Q: The target is a bacterial nucleotidyltransferase substrate binding protein of the HI0074 family, or possibly one domain of it: MEGSYFYYNAEHHCNANGGAIPKSSLLKMNPNKDIHWIQRFQNFDRAFLLLRSALEERGLEQMSDLEKEGLIQRFEYSYELAWKTMKDYLEEHGTNINPATPRNVIKEAFSAKIITDGQVWVDMLLHRNLLSHTYDFSKFQEVLDAVVSRYLSAQEQLHEWFLTRQMEP

The starting design is an 84-residue minibinder: SLEAELKAALKEVLEEYTKFSPSEIDNIVDELADLWSDVKAEGLEEEEAKKAVRKGAGFLADLFQISPEVLQKLIDVLIEYVLQ

Predicted starting complex, target first:
Amino acid sequence: MEGSYFYYNAEHHCNANGGAIPKSSLLKMNPNKDIHWIQRFQNFDRAFLLLRSALEERGLEQMSDLEKEGLIQRFEYSYELAWKTMKDYLEEHGTNINPATPRNVIKEAFSAKIITDGQVWVDMLLHRNLLSHTYDFSKFQEVLDAVVSRYLSAQEQLHEWFLTRQMEP
Amino acid sequence: SLEAELKAALKEVLEEYTKFSPSEIDNIVDELADLWSDVKAEGLEEEEAKKAVRKGAGFLADLFQISPEVLQKLIDVLIEYVLQ
Repeated sequence: MEGSYFYYNAEHHCNANGGAIPKSSLLKMNPNKDIHWIQRFQNFDRAFLLLRSALEERGLEQMSDLEKEGLIQRFEYSYELAWKTMKDYLEEHGTNINPATPRNVIKEAFSAKIITDGQVWVDMLLHRNLLSHTYDFSKFQEVLDAVVSRYLSAQEQLHEWFLTRQMEP
Repeated sequence: SLEAELKAALKEVLEEYTKFSPSEIDNIVDELADLWSDVKAEGLEEEEAKKAVRKGAGFLADLFQISPEVLQKLIDVLIEYVLQ
């Protein structure tokens, strides 16, 4: 019983005793089959916080070109993880997205009220695609200005939305 | 499947060369497999596909704090499976 009660205590402070957890409770507490959208959200959470922290520390006018390139990379990754988190969530909650393109995912997320501003997410998509096809630094500045003025706030709204859902049964 | 083989190979690297927990390894492997799938779907020429892999894997290494040595091993696996 000690090992089983130990597992129960990882959830309820009883790690040393084992065996107290009902079988159904133990199955609910066994996250080795992590819910896919929650796993993806944890990665989005990390990427979003890295992006936000960089912008909280310094204004864009204080950043070197190398620092701005790093910030662009953080934006690219936070966006990729954000739309894929929306995709995983929608599919796991019964929405059939076919094809599961970023644009279709954004459309469905807006329809489901997961995101509140569909146009800002379409603009993020367009800027992400622009970055894939250019090394023009004037375009980097355009994207970074939009991140500061519009995109960070939109990602924050999405981040808060998923935090609330992660806590619900 | 080719994706399943890729995931197993990536998992072996992470298990052998890191102290990540099993759940952390599964998380990293899933993101690397998505990168591989995205790069394959773009239909890139060989050298451009390699560049895309290196860029995406580099971002994931920063996110998960993967060492440069382990990152290179993961990139080698990814490139092998992209070119198939």

Where do they meet?

A: On a helical face of the target. Binder helix 2 sets acidic and amide side chains against target Q39, R40, N43 and K84. Helix 3 lays hydrophobic residues over target N43, R46, A47, Q73 and Y77, and forms a salt bridge to E76. All structures and binding effects here are computed, not measured.

Q: Does D62E give the target a stronger partner than the starting design?

A: Yes, a stronger one is predicted. On binder helix 3, D62 has no consistent target contact, whereas E62 forms a salt bridge with target R74 as the binder repositions. The extra methylene probably brings the same charge within reach. This variant becomes the baseline.

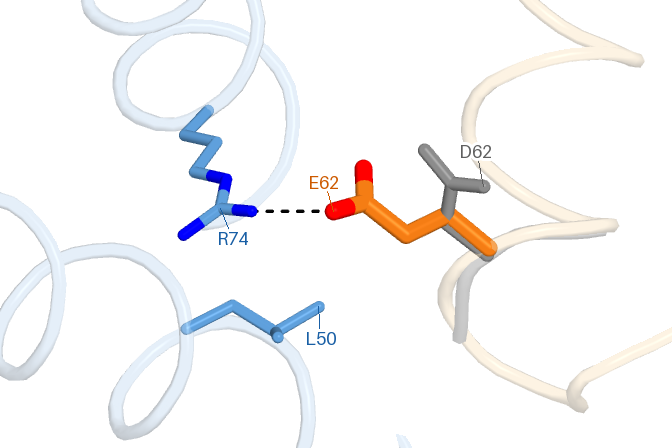
D62E near target L50 and R74, with the old binder overlaid on the new pose, the old side chain gray, the new one orange and target residues blue. In every panel, a dashed line is a polar contact in that particular model; a bond that most other predictions lack is treated as absent in the text.

Q: Suppose someone swaps in K19L. Is that an upgrade for binding?

A: No, it is modelled as a large downgrade. K19, in a binder loop, rests against target N17, while leucine finds no lasting partner. The binder moves, and its F59 loses contact with target R74. The long, polar lysine may help set the docking position, and it stays.

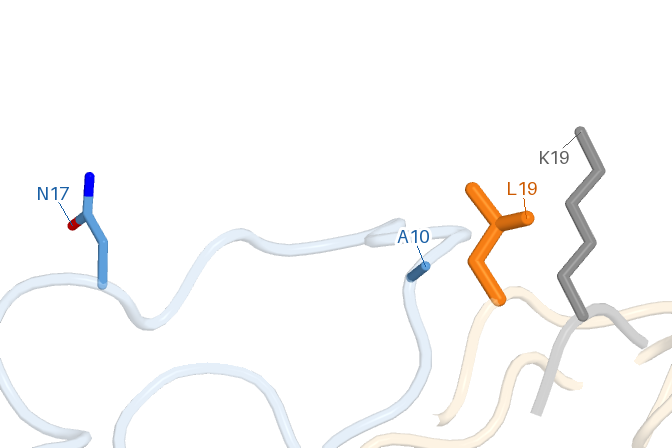
K19L with target A10 and N17.

Q: Is the binder improved by G56L?

A: It appears not; predicted binding worsens sharply. G56 on binder helix 3 makes a backbone hydrogen bond to target Y77, which leucine loses without gaining anything. Having no side chain probably lets glycine bring the helix close to the tyrosine. The baseline keeps G56.

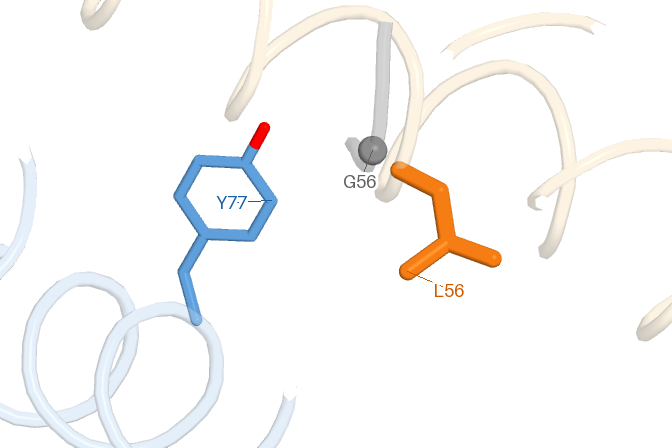
G56L beside target Y77.

Q: Does K55H reduce affinity for the target?

A: No, computed affinity stays about level. In the baseline, K55 on helix 3 forms a salt bridge with target E76 and meets Q73 through packing and a backbone hydrogen bond. In an adjusted pose, histidine hydrogen-bonds to E76, lies against Q73 and Y77, and makes a backbone hydrogen bond with Y77. One set of contacts seems to offset the other, and K55 is retained.

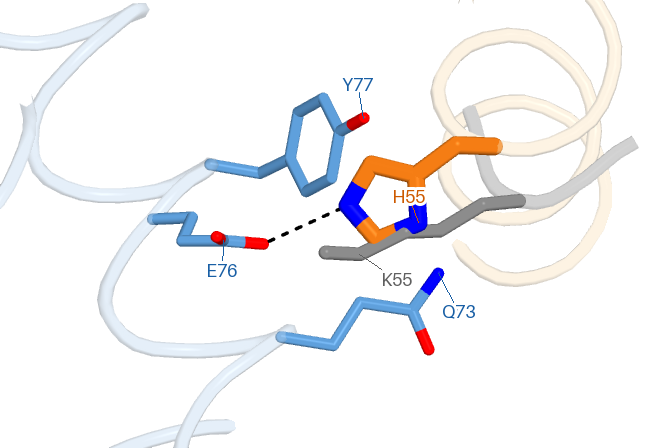
K55H among target Q73, E76 and Y77.

Q: Does N27Q make a stronger partner than the baseline?

A: No, a far weaker one is predicted. N27 on binder helix 2 sits against target Q39 and hydrogen-bonds to N43. With glutamine, the binder cannot be placed reliably. Both residues carry an amide, so the added length is the likely problem. N27 stays.

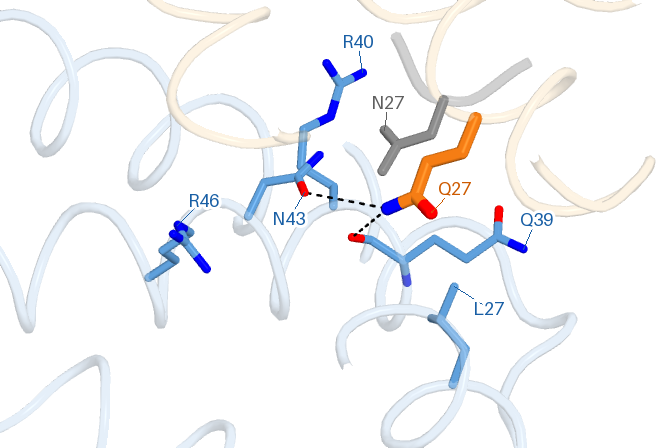
N27Q with target Q39, R40, N43 and R46.

Q: Would swapping in E48D be an upgrade?

A: No, it is more of a wash in the predictions. Neither acid at this helix 3 position of the binder holds a target contact, which may be why shortening it matters little even though the pose moves. The substitution is not carried forward.

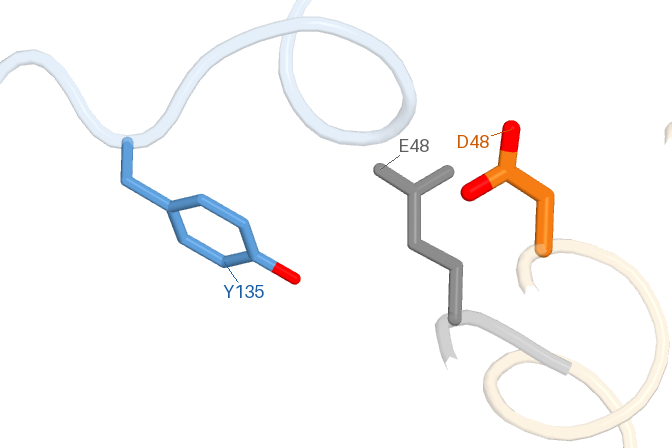
E48D with target Y135.

Q: Is the design improved by S23A?

A: It appears so; predicted binding strengthens. S23 on binder helix 2 only grazes target Q39, and alanine has no regular contact once the binder resettles. The contacts do not explain the gain, though alanine's preference for helices could contribute. The baseline is now S23A+D62E.

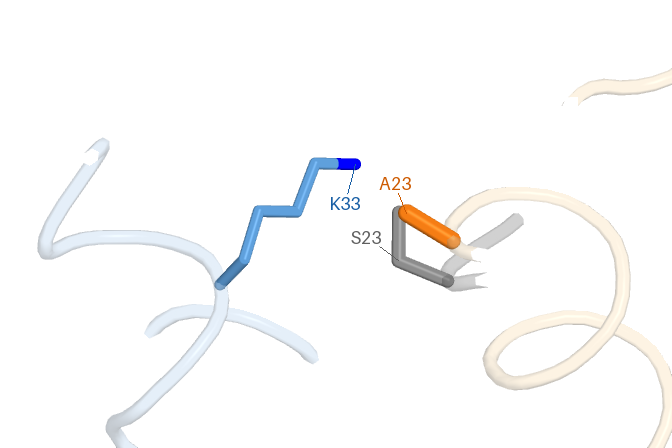
S23A with target K33.

Q: Does D34H reduce affinity?

A: Yes, it greatly reduces predicted affinity. D34 on binder helix 2 forms a salt bridge with target R40, and the histidine variant yields no trustworthy bound structure. A bulkier, mostly neutral ring presumably cannot replace a carboxylate facing arginine. D34 remains.

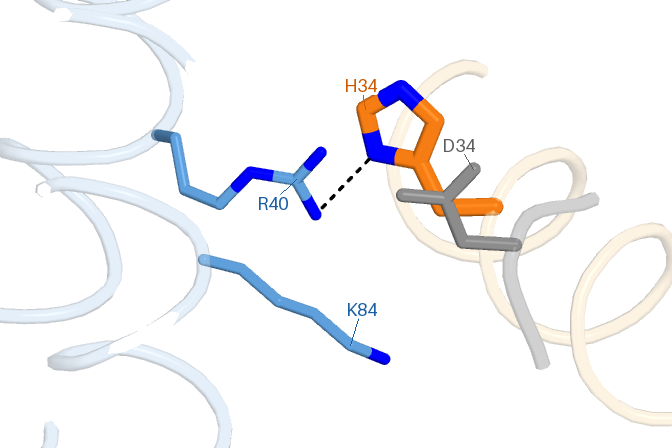
D34H with target R40 and K84.

Q: Does the target get a stronger partner with L63W?

A: No, a much weaker one, as modelled. L63 on binder helix 3 nestles against target R46 and A47. Tryptophan leaves the docking uncertain, so its contacts are unknown, but its indole may be too large for the space. Leucine is kept.

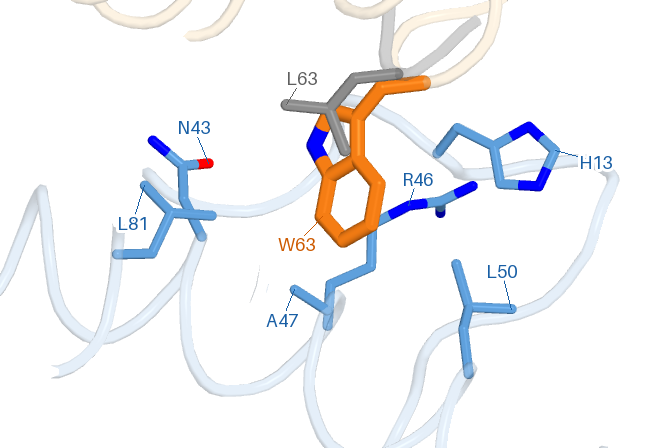
L63W with target residues including N43, R46, A47 and L50.

Q: Suppose E62F goes in. Is that an upgrade?

A: No, a steep downgrade is predicted. Binder E62 now touches target L50 as well as pairing with R74. Phenylalanine keeps the L50 contact in a shifted pose but loses the salt bridge. Taken with the aspartate result, this suggests the position needs both negative charge and reach, so E62 stays.

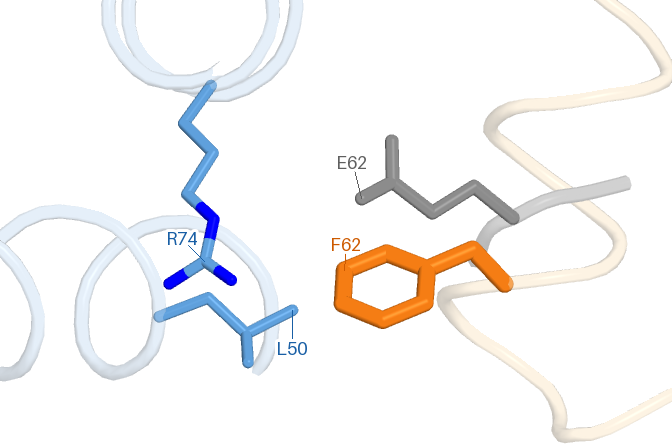
E62F beside target L50 and R74.

Q: Is the binder improved by F59V?

A: It appears not; computed binding is far worse. F59 on binder helix 3 spans target A47 and Y77. With valine the binder moves, and only the Y77 contact survives. A short, branched side chain probably covers too little of this surface. The baseline is unchanged.

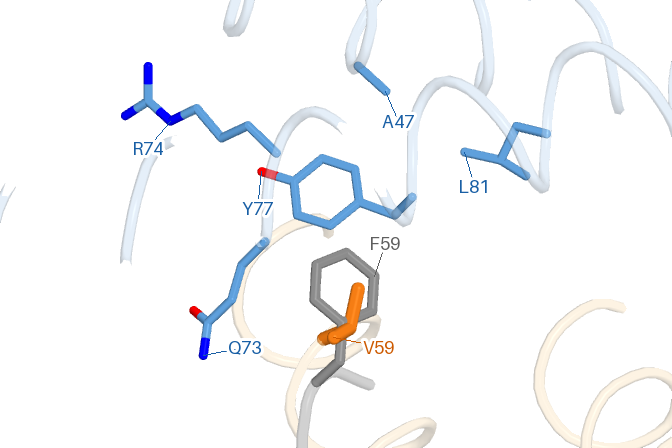
F59V with target A47, Q73, R74, Y77 and L81.

Q: Does F59Q reduce affinity?

A: No, it raises the predicted affinity. Glutamine gives up target A47 but still lies against Y77, and adds hydrogen bonds to Q73 and E76. As the pose adjusts, binder E62 also meets Y77. The position seems to reward a side chain long enough to cover the tyrosine and reach its polar neighbours. F59Q joins the baseline.

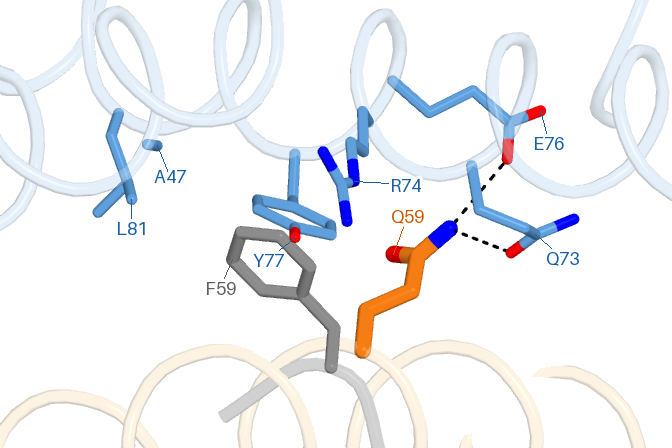
F59Q with target residues including A47, Q73, E76 and Y77.

Q: Does E31W make a stronger partner?

A: No, it is expected to make a far weaker one. E31 on binder helix 2 forms both a salt bridge to target R40 and a hydrogen bond to N43. With tryptophan, no dependable complex emerges. Lost charge and added bulk could both be responsible, and E31 is retained.

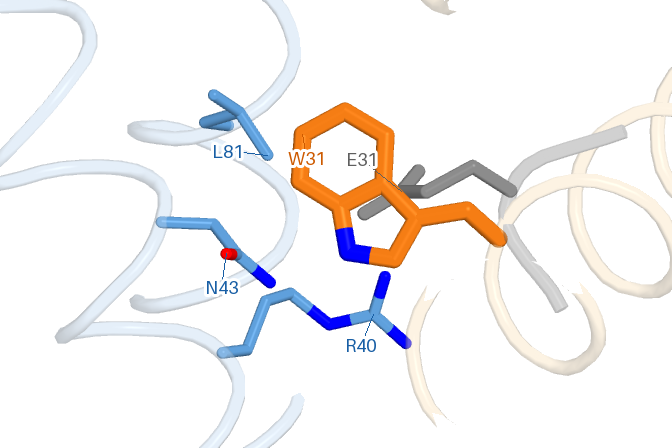
E31W with target R40, N43 and L81.

Q: Would Q59S be an upgrade?

A: No, the prediction is a downgrade. At binder position 59, serine still touches target Y77 but loses glutamine's hydrogen bonds to Q73 and E76. The binder shifts, and its E62 trades packing against Y77 for a hydrogen bond to it. Polarity without length appears insufficient, so Q59 stays.

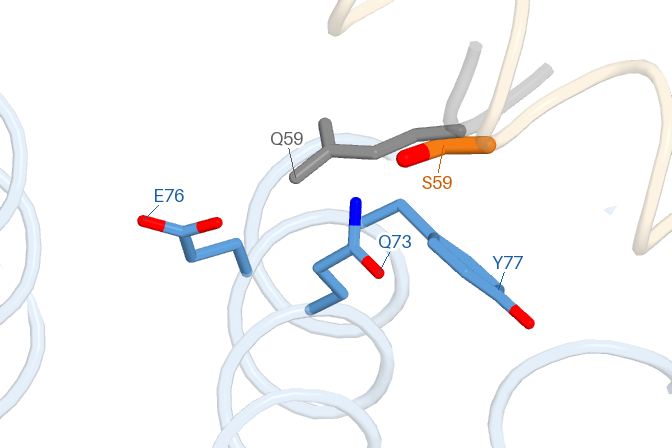
Q59S among target Q73, E76 and Y77.

Q: Is the baseline improved by F64L?

A: It appears not; modelled binding falls a long way. F64 on binder helix 3 presses against target N43, which leucine only brushes. In the altered pose, binder N27 loses its contact with target Q39, and binder Q59 its hydrogen bond to target Q73. The ring may help seat both helices, and it is kept.

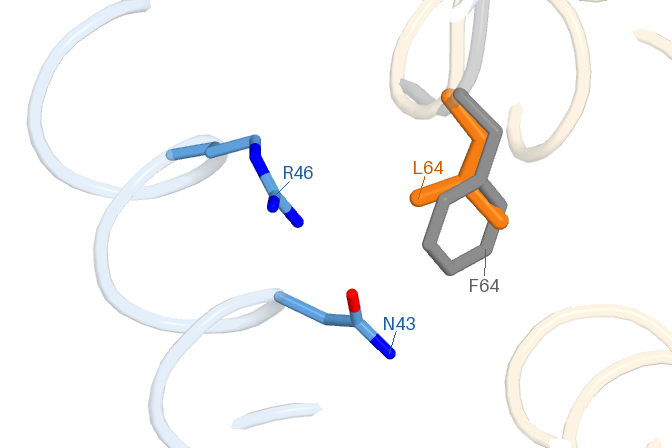
F64L near target N43 and R46, with the old binder overlaid on the new pose.

Q: Which design comes out best overall?

A: S23A+F59Q+D62E, which has a confidently modelled interface and is predicted to bind far better than the start.

Its sequence is: SLEAELKAALKEVLEEYTKFSPAEIDNIVDELADLWSDVKAEGLEEEEAKKAVRKGAGQLAELFQISPEVLQKLIDVLIEYVLQ

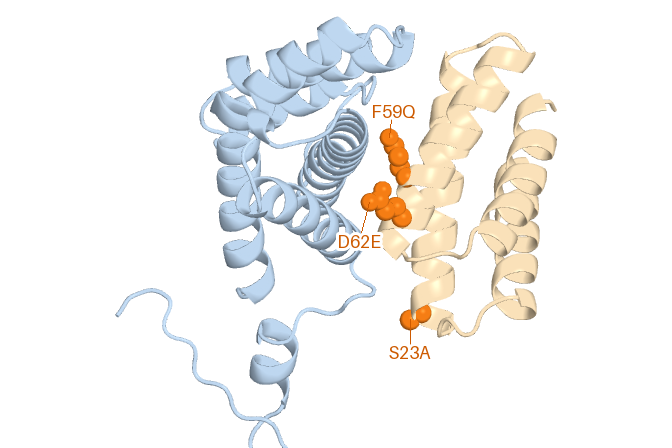
The final complex, with the target pale blue, the binder pale orange and the side chains of S23A+F59Q+D62E as orange spheres.

Q: What does this target want from a binder?

A: On binder helix 2, the predictions favor a short amide at 27 for target Q39 and N43, and acids at 31 and 34 for R40. Binder D38 also pairs with target K84, though no variant tests it. Alanine is preferred to serine at 23, without a contact to explain why.

On helix 3, they favor glycine at 56, a long polar side chain at 59 for target Q73, E76 and Y77, and glutamate at 62 for R74. Leucine at 63 and phenylalanine at 64 supply hydrophobic packing, while 55 can engage target E76 with either lysine or histidine.

They disfavor replacing the arginine-facing acids with rings, enlarging binder positions 27, 56 or 63, putting short side chains at 59, and using leucine at 19 or 64. Matching length and charge to each target neighbour appears to count for more here than adding hydrophobic bulk.